Researcher: What catches my eye on this target, a bacterial WYL domain-containing protein, is a tyrosine exposed on a mostly greasy helical surface. Which residue is it, and what faces it?

Modeller: Here are the two chains, so that the numbers mean something.
Target: MKRIGEYYRETVMSLPKKERELREFEHISDELTIERDLFGWQLYSDKKYIECRSEEEARYLRVFFSMGLNEIYVPKNDEYLKSILPELEKLKKRTDEIIDDYLYGILSRKKRAQIRHAVYMEITAQET
Starting binder: MKTEAEEELEFLQEFNEAIQRLIKRYEKSSSGSSSKAAREFFSDLKKADARLQKSIDFLEKLLQ

The two are predicted to dock like this:
């Protein structure tokens, strides 16, 4: 099943622990922007930012942190990140669009966002 | 190869399964004491569950 939670587990949490790392970013906005300067890539939430080692890492973190998460595991290898990013971004976009369409008219935009954020936290949670 | 209907069903199932886990967790942890915001969120979860389950049932029947 190619859902965003399954894709995350199959492509990221399946990696040996040494090939992935936990990235943390305390933020409150689901609007994140990627900036580039002479020294690297930054992912901004309002006036806060986190340094990213590459554009690929910034895009990856934007997917998950825009879900309302403050932490997520990320693959360390940038070429591997590049290989999984297009599908990951597509799955996030499709999930948001489909769910909003089904819940439109039942719940307000704010309530739909609250539900999506809670569900994404549930879907990306690790089982122990 | 998957059709659009089959893909949509998979998205809905993953999302609805997560909603159902959240509902069960809320029921276990908040009996007898919860904020107004928590009660509204629980009500919203129940509405989403009901709506999505109807759509899942429809798509499953359509794909048989």
The tyrosine is the target's Tyr102. Around it lie the target's Ile98, Ile99 and Leu103, with Lys111, Ile115, Val119 and Glu122 further along the surface and Arg3 near the chain's start. The binder is a 64-residue miniprotein that lays two helices here. Its Glu8, Leu12, Arg51, Leu52 and Ser55 all meet Tyr102. The structures and binding effects we discuss are plausible, but they are computed, and nothing has been measured.

Researcher: Start with binder helix 1, alanine 18 to tyrosine. A tiny side chain becomes a large aromatic one. What happens?

Modeller: This variant is predicted to weaken binding relative to the starting design, which stays the running best. Ala18 sits against the target's Val119, Glu122 and Ile123, and Tyr18 touches the same residues. Elsewhere, binder Glu14 gains a salt bridge with the target's Arg3 but loses its hydrogen bonds to the backbone of Ile4 and Gly5. The likely problem is bulk in a space that suits alanine.

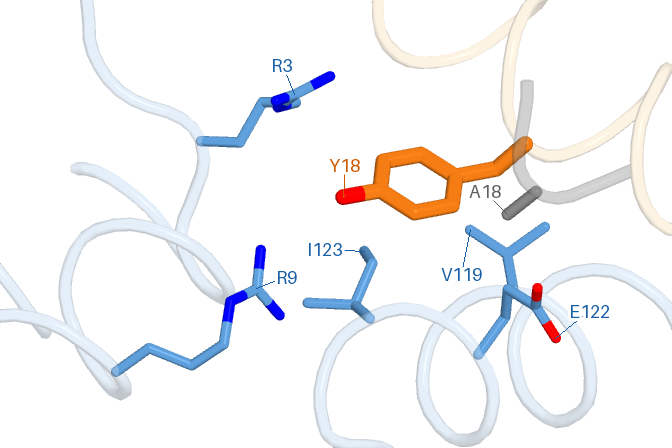
Alanine 18 to tyrosine, with the old side chain gray, the new one orange, and the target's Arg3, Val119, Glu122 and Ile123 among the residues in blue. In every panel, a dashed line is a polar contact in that particular model; the discussion ignores those that don't recur across predictions.

Researcher: On helix 2, aspartate 44 to glutamate keeps the charge and adds length. Does the swap matter?

Modeller: Yes: it is far inferior by the score, and the running best is unchanged. Asp44 packs against the target's Leu107 and Lys111 and forms a salt bridge with Lys111. With Glu44 the model cannot settle on a reliable placement, so there are no new contacts to read. Since the charge is the same, the extra length is the natural suspect, though that is only an inference.

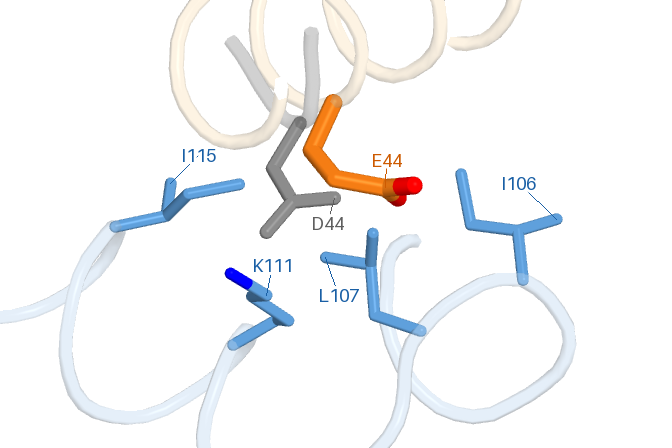
Aspartate 44 to glutamate, shown near the target's Ile106, Leu107, Lys111 and Ile115.

Researcher: Back on helix 1, what about glutamate 8 to tyrosine, next to the target's own tyrosine?

Modeller: In silico it underperforms the running best by a wide margin and is dropped. Glu8 packs on the target's Ile98 and Tyr102 and hydrogen-bonds to Tyr102. The variant's pose is too uncertain to say what Tyr8 would touch. The swap trades a compact acid for a bulky, uncharged ring, which probably suits this spot poorly.

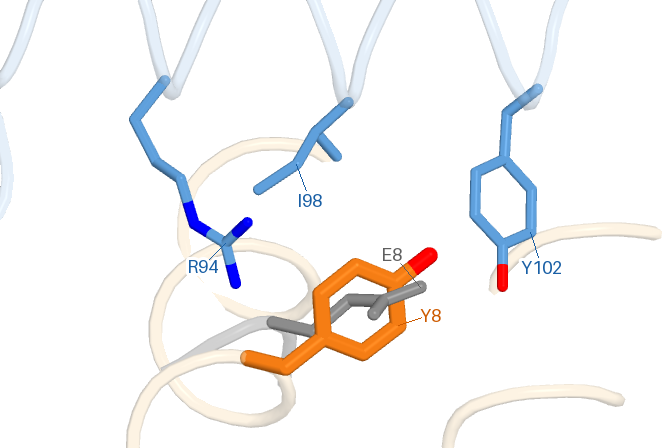
Glutamate 8 to tyrosine, with the target's Arg94, Ile98 and Tyr102.

Researcher: Return to position 44, this time aspartate to tyrosine. The charge goes and an aromatic ring arrives.

Modeller: Binding is predicted to weaken greatly, so Asp44 stays. Tyr44 still packs on the target's Leu107 and Lys111, but the salt bridge with Lys111 is gone. Keeping the same neighbours is evidently not enough. The ring's size may count against it as well as the missing charge, and this variant cannot separate the two.

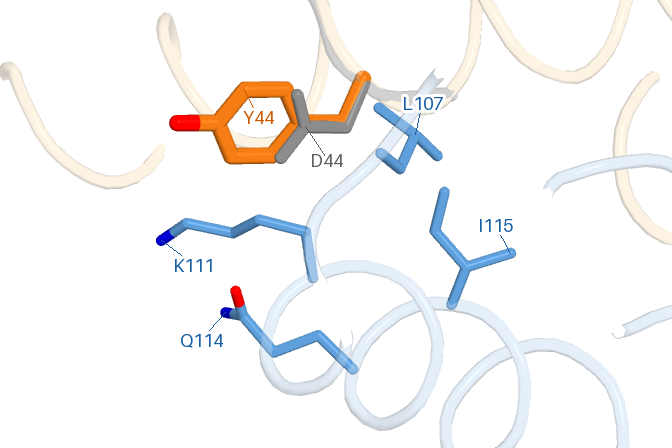
Aspartate 44 to tyrosine, facing the target's Leu107, Lys111, Gln114 and Ile115.

Researcher: Now phenylalanine 15 to glutamate, in the middle of helix 1.

Modeller: That one is inferior by the score, and severely so; the running best holds. Phe15 packs on the target's Ile99, Ile115, Arg116 and Val119. Glu15 meets Thr95, Ile98 and Ile99 instead, while binder Glu14 loses its hydrogen bonds to the backbone of Ile4 and Gly5. A charged side chain among isoleucines is a plausible reason, since it gives up water for little in return.

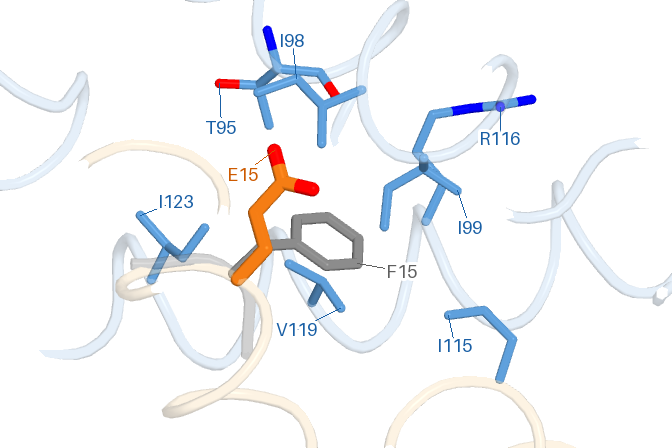
Phenylalanine 15 to glutamate, with the target's Thr95, Ile98, Ile99, Ile115, Arg116 and Val119 among the residues drawn.

Researcher: Leucine 45 to proline, on helix 2?

Modeller: The variant falls far behind the running best in silico and is not kept. Leu45 packs on the target's Ile115, whereas the proline variant has no pose firm enough to interpret. Proline disrupts helices, so the damage probably reaches beyond one side chain to the way helix 2 is held.

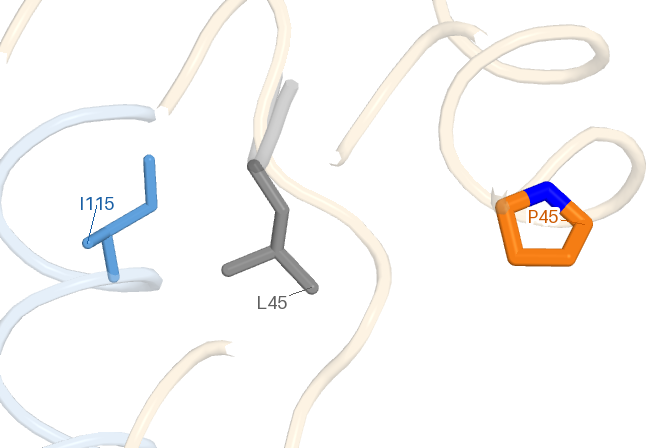
Leucine 45 to proline, with the variant laid onto the earlier design's pose beside the target's Ile115.

Researcher: On helix 1, arginine 21 to glutamine: still polar, no longer charged.

Modeller: It is predicted to weaken binding, so Arg21 remains. Arg21 both packs on the target's Glu122 and forms a salt bridge with it. Gln21 keeps the packing only, and binder Ala18 also loses its touch on Ile123. The lost charge pairing is the simplest explanation.

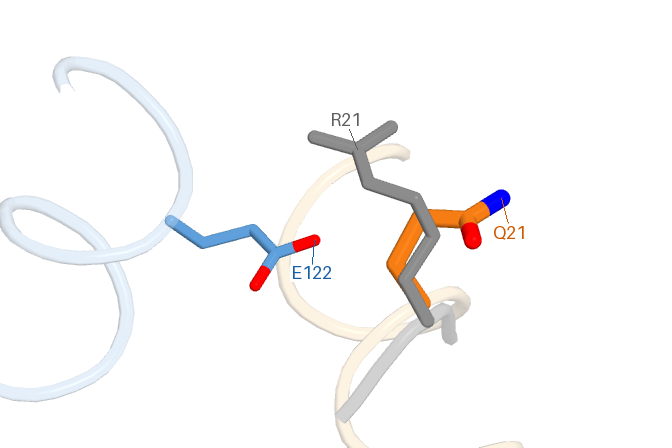
Arginine 21 to glutamine, opposite the target's Glu122.

Researcher: Alanine 18 again, now to arginine. Could a positive charge profit from Glu122?

Modeller: No; the swap underperforms by a large margin in silico, and Ala18 stays in the running best. Alanine rests against the target's Val119, Glu122 and Ile123. Arg18 comes with no trustworthy pose, so no pairing with Glu122 can be claimed. As with tyrosine here, a much larger side chain seems hard to accommodate.

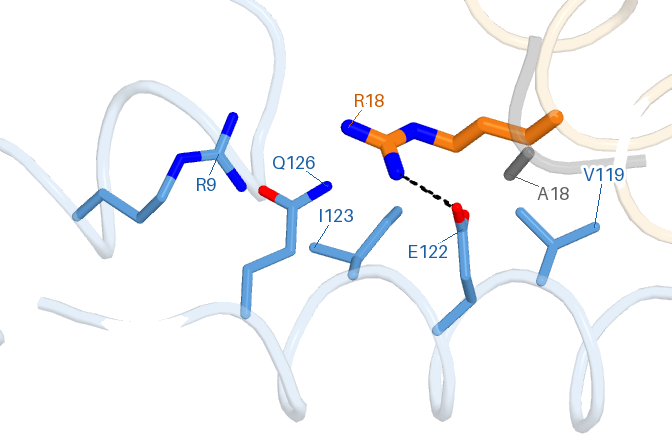
Alanine 18 to arginine, with the target's Arg9, Val119, Glu122, Ile123 and Gln126.

Researcher: Near the start of helix 1, glutamate 10 to phenylalanine replaces an acid with a greasy ring.

Modeller: This variant is superior by the score and becomes the running best, so Phe10 is carried forward. Glu10 packs only on the target's Arg3. Phe10 packs on Met1, Lys2 and Arg3, and its backbone hydrogen-bonds to Arg3. There are losses too: Glu8 no longer packs on Tyr102, Glu14 drops its bond to the backbone of Ile4, and Phe15 leaves Ile115. Broader nonpolar packing over the target's first residues probably outweighs them.

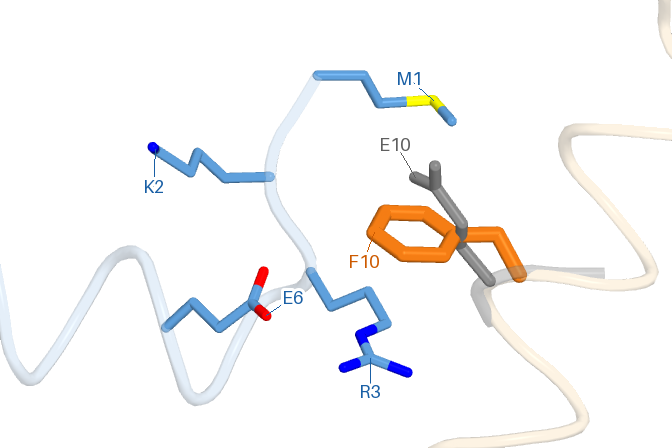
Glutamate 10 to phenylalanine, with the target's Met1, Lys2, Arg3 and Glu6.

Researcher: With Phe10 in place, arginine 21 to glutamate reverses the charge.

Modeller: Predicted binding weakens, and Arg21 is retained. Its salt bridge with the target's Glu122 is replaced by two like charges close together. Phe11 also loses its contact with Arg3, and Leu45 its contact with Ile115. Repulsion between the acids is a reasonable inference.

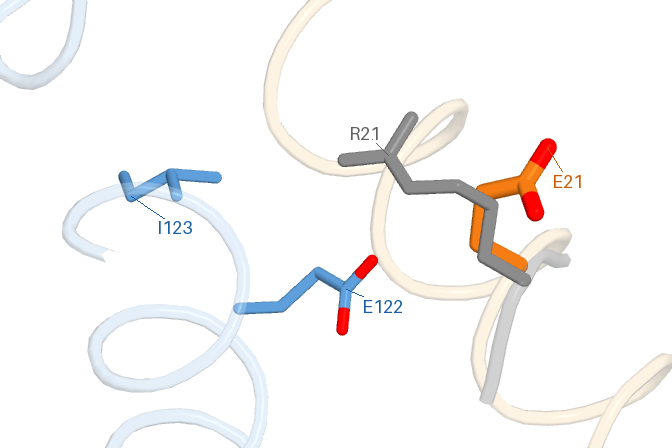
Arginine 21 to glutamate, near the target's Glu122 and Ile123.

Researcher: Arginine 25 to glutamate makes the same reversal one helical turn further on.

Modeller: It, too, is inferior by the score, leaving the running best as it was. Arg25 forms a salt bridge with the target's Glu122; Glu25 puts a like charge near it. Binder Phe11 again loses Arg3. The likeliest cause is once more attraction turned into repulsion.

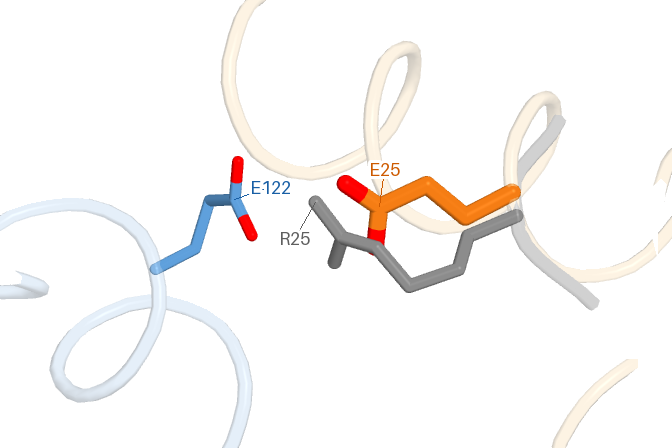
Arginine 25 to glutamate, opposite the target's Glu122.

Researcher: Towards the end of helix 2, aspartate 57 to arginine. Does that residue touch the target at all?

Modeller: The swap outperforms the running best in silico and is carried forward alongside Phe10, yet neither Asp57 nor Arg57 makes a steady contact with the target. Elsewhere, Glu8 regains its packing on the target's Tyr102 while Arg51 loses its own. Those shifts roughly offset each other, so the contacts leave the gain unexplained.

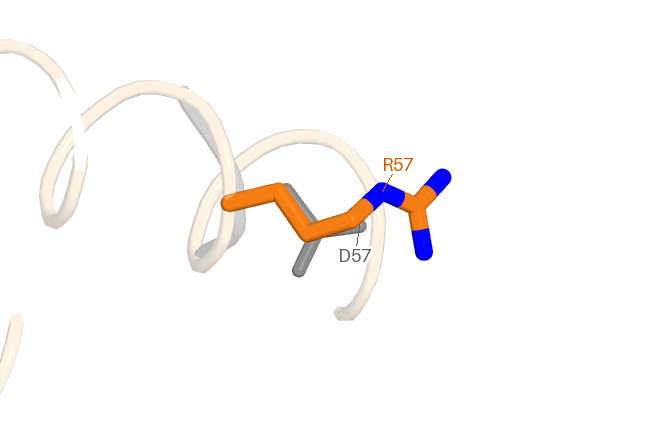
Aspartate 57 to arginine, with no target residue close enough to be drawn.

Researcher: Position 21 once more, arginine to lysine. The positive charge survives.

Modeller: Even so, the variant is predicted to weaken binding, and the running best keeps Arg21. Lys21 packs on the target's Glu122 as arginine does, but the salt bridge no longer appears. A positive charge alone does not seem to be enough here; the pairing itself appears to matter.

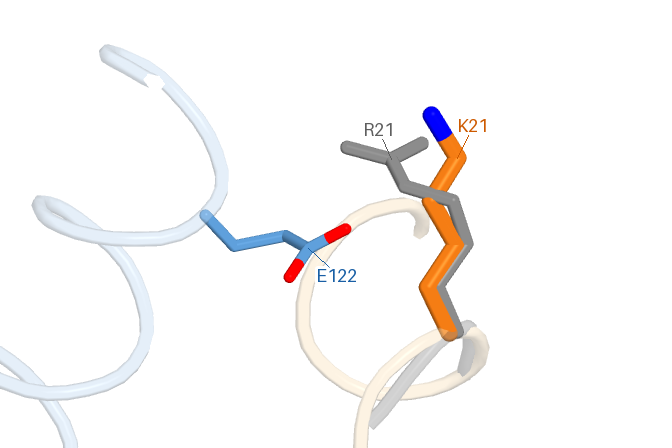
Arginine 21 to lysine, beside the target's Glu122.

Researcher: Phenylalanine 15 to isoleucine trades the ring for a smaller greasy side chain.

Modeller: It is superior by the score, so Ile15 joins Phe10 and Arg57 in the running best. In that background Phe15 packs on the target's Ile99, Arg116 and Val119. Ile15 packs on Thr95, Ile98, Ile99 and Val119, and binder Arg51 and Leu52 now pack on Tyr102. In exchange, Glu7 loses a salt bridge with Arg94, Glu8 its packing on Ile98, and Leu22 its packing on Val119. A compact nonpolar side chain probably suits this largely greasy patch better than the ring.

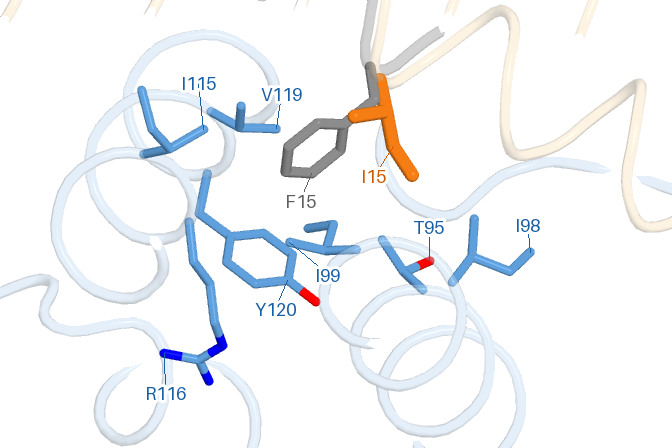
Phenylalanine 15 to isoleucine, with the target's Thr95, Ile98, Ile99, Arg116 and Val119 among the residues drawn.

Researcher: Aspartate 44 to leucine, then: no charge, but no ring either.

Modeller: It scores about level with the running best, so Asp44 stays. Leu44 gives up the salt bridge with the target's Lys111 and the packing on Leu107, but still packs on Lys111 and adds Ile115. Binder Leu52 also gains Leu103. Nonpolar contact may make up for the lost charge pairing.

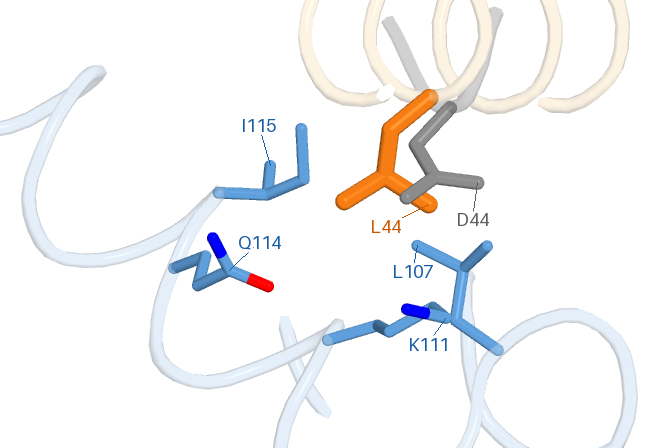
Aspartate 44 to leucine, with the target's Leu107, Lys111, Gln114 and Ile115.

Researcher: Also on helix 2, phenylalanine 41 to methionine?

Modeller: Predicted binding is essentially unchanged, and Phe41 is kept. The phenylalanine packs on the target's Gln114, Ile115 and Ala118, while Met41 holds only Ile115. Both are nonpolar, and the shared contact with Ile115 may be what counts most.

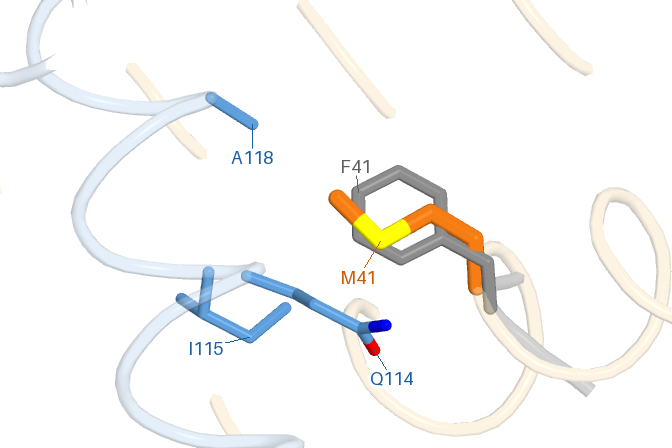
Phenylalanine 41 to methionine, against the target's Gln114, Ile115 and Ala118.

Researcher: Phenylalanine 10 to leucine tests whether position 10 needs a ring.

Modeller: In silico, leucine performs about as well as phenylalanine, so the running best does not move. Leu10 packs on the target's Arg3 but loses Met1, Lys2 and the backbone hydrogen bond. Binder Glu17 gains a salt bridge with Arg3, while Phe11 loses its contact there. A nonpolar side chain seems to suffice, though the new salt bridge may be helping.

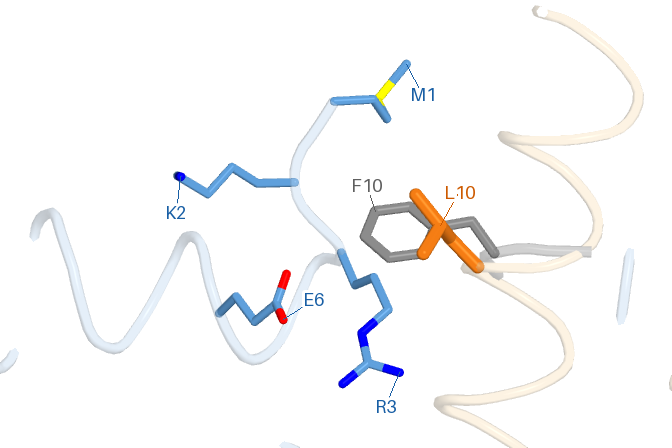
Phenylalanine 10 to leucine, with the target's Met1, Lys2, Arg3 and Glu6.

Researcher: And arginine 51 to tyrosine, facing Tyr102?

Modeller: The two are nearly indistinguishable by the score, and Arg51 remains. Its side chain hydrogen-bonds to the backbone of the target's Tyr102 and packs on Tyr102 and Ile106. Tyr51 keeps the packing without the bond. Nearby, Leu52 gains Leu103 as Ala48 loses it. Retained packing is a likely reason for the tie.

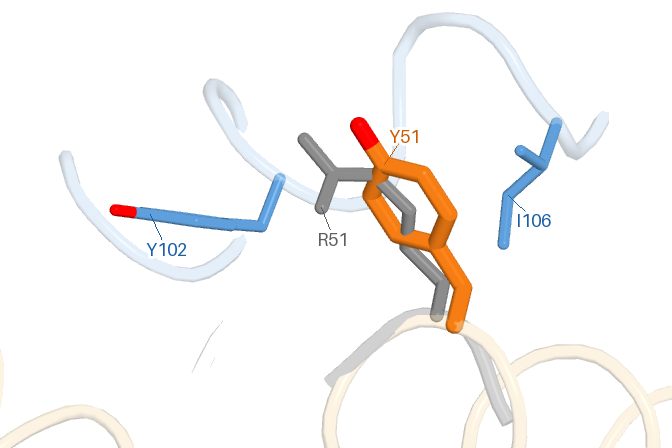
Arginine 51 to tyrosine, with the target's Tyr102 and Ile106.

Researcher: So which design stands at the end?

Modeller: The one carrying glutamate 10 to phenylalanine, aspartate 57 to arginine and phenylalanine 15 to isoleucine. It is predicted to bind far more strongly than the starting design, and its modelled interface is confident.
Final binder: MKTEAEEELFFLQEINEAIQRLIKRYEKSSSGSSSKAAREFFSDLKKADARLQKSIRFLEKLLQ

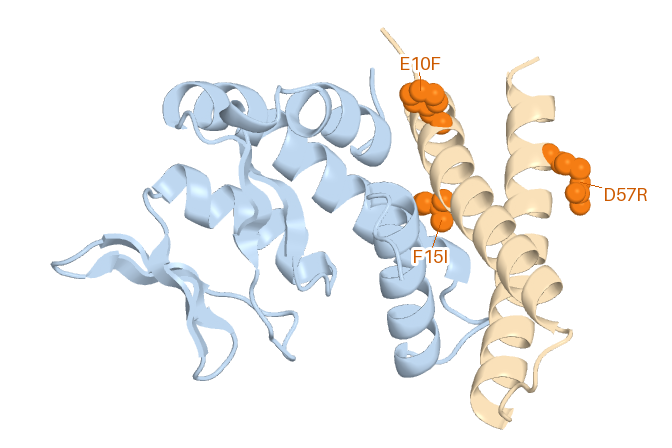
The whole final complex, with the target pale blue, the binder pale orange, and the side chains that differ from the start as orange spheres.

Researcher: What does this target want from a binder?

Modeller: The predictions favor a helix 1 that is nonpolar at positions 10 and 15, with phenylalanine or leucine over the target's Met1 to Arg3 and isoleucine among Ile98, Ile99 and Val119. Glutamate fares worse at both. Position 18 favors something as small as alanine. Position 21 favors arginine, paired with the target's Glu122, over lysine, glutamine or glutamate, and position 25 favors arginine over glutamate. Glutamate 8 is worth keeping over tyrosine beside Tyr102.

Researcher: And helix 2?

Modeller: There the predictions favor an unbroken helix, with leucine rather than proline at 45. Position 44 accepts aspartate or leucine but not glutamate or tyrosine, so the salt bridge with Lys111 looks useful rather than essential. Position 41 tolerates phenylalanine or methionine, and 51 arginine or tyrosine. Arginine 57 is favored over aspartate for reasons the contacts do not show. Phe11, Leu12 and Leu52 also line the modelled interface, but no swap tests them. Above all, avoid bulk at 18, acids facing Glu122, and charge in the isoleucine patch.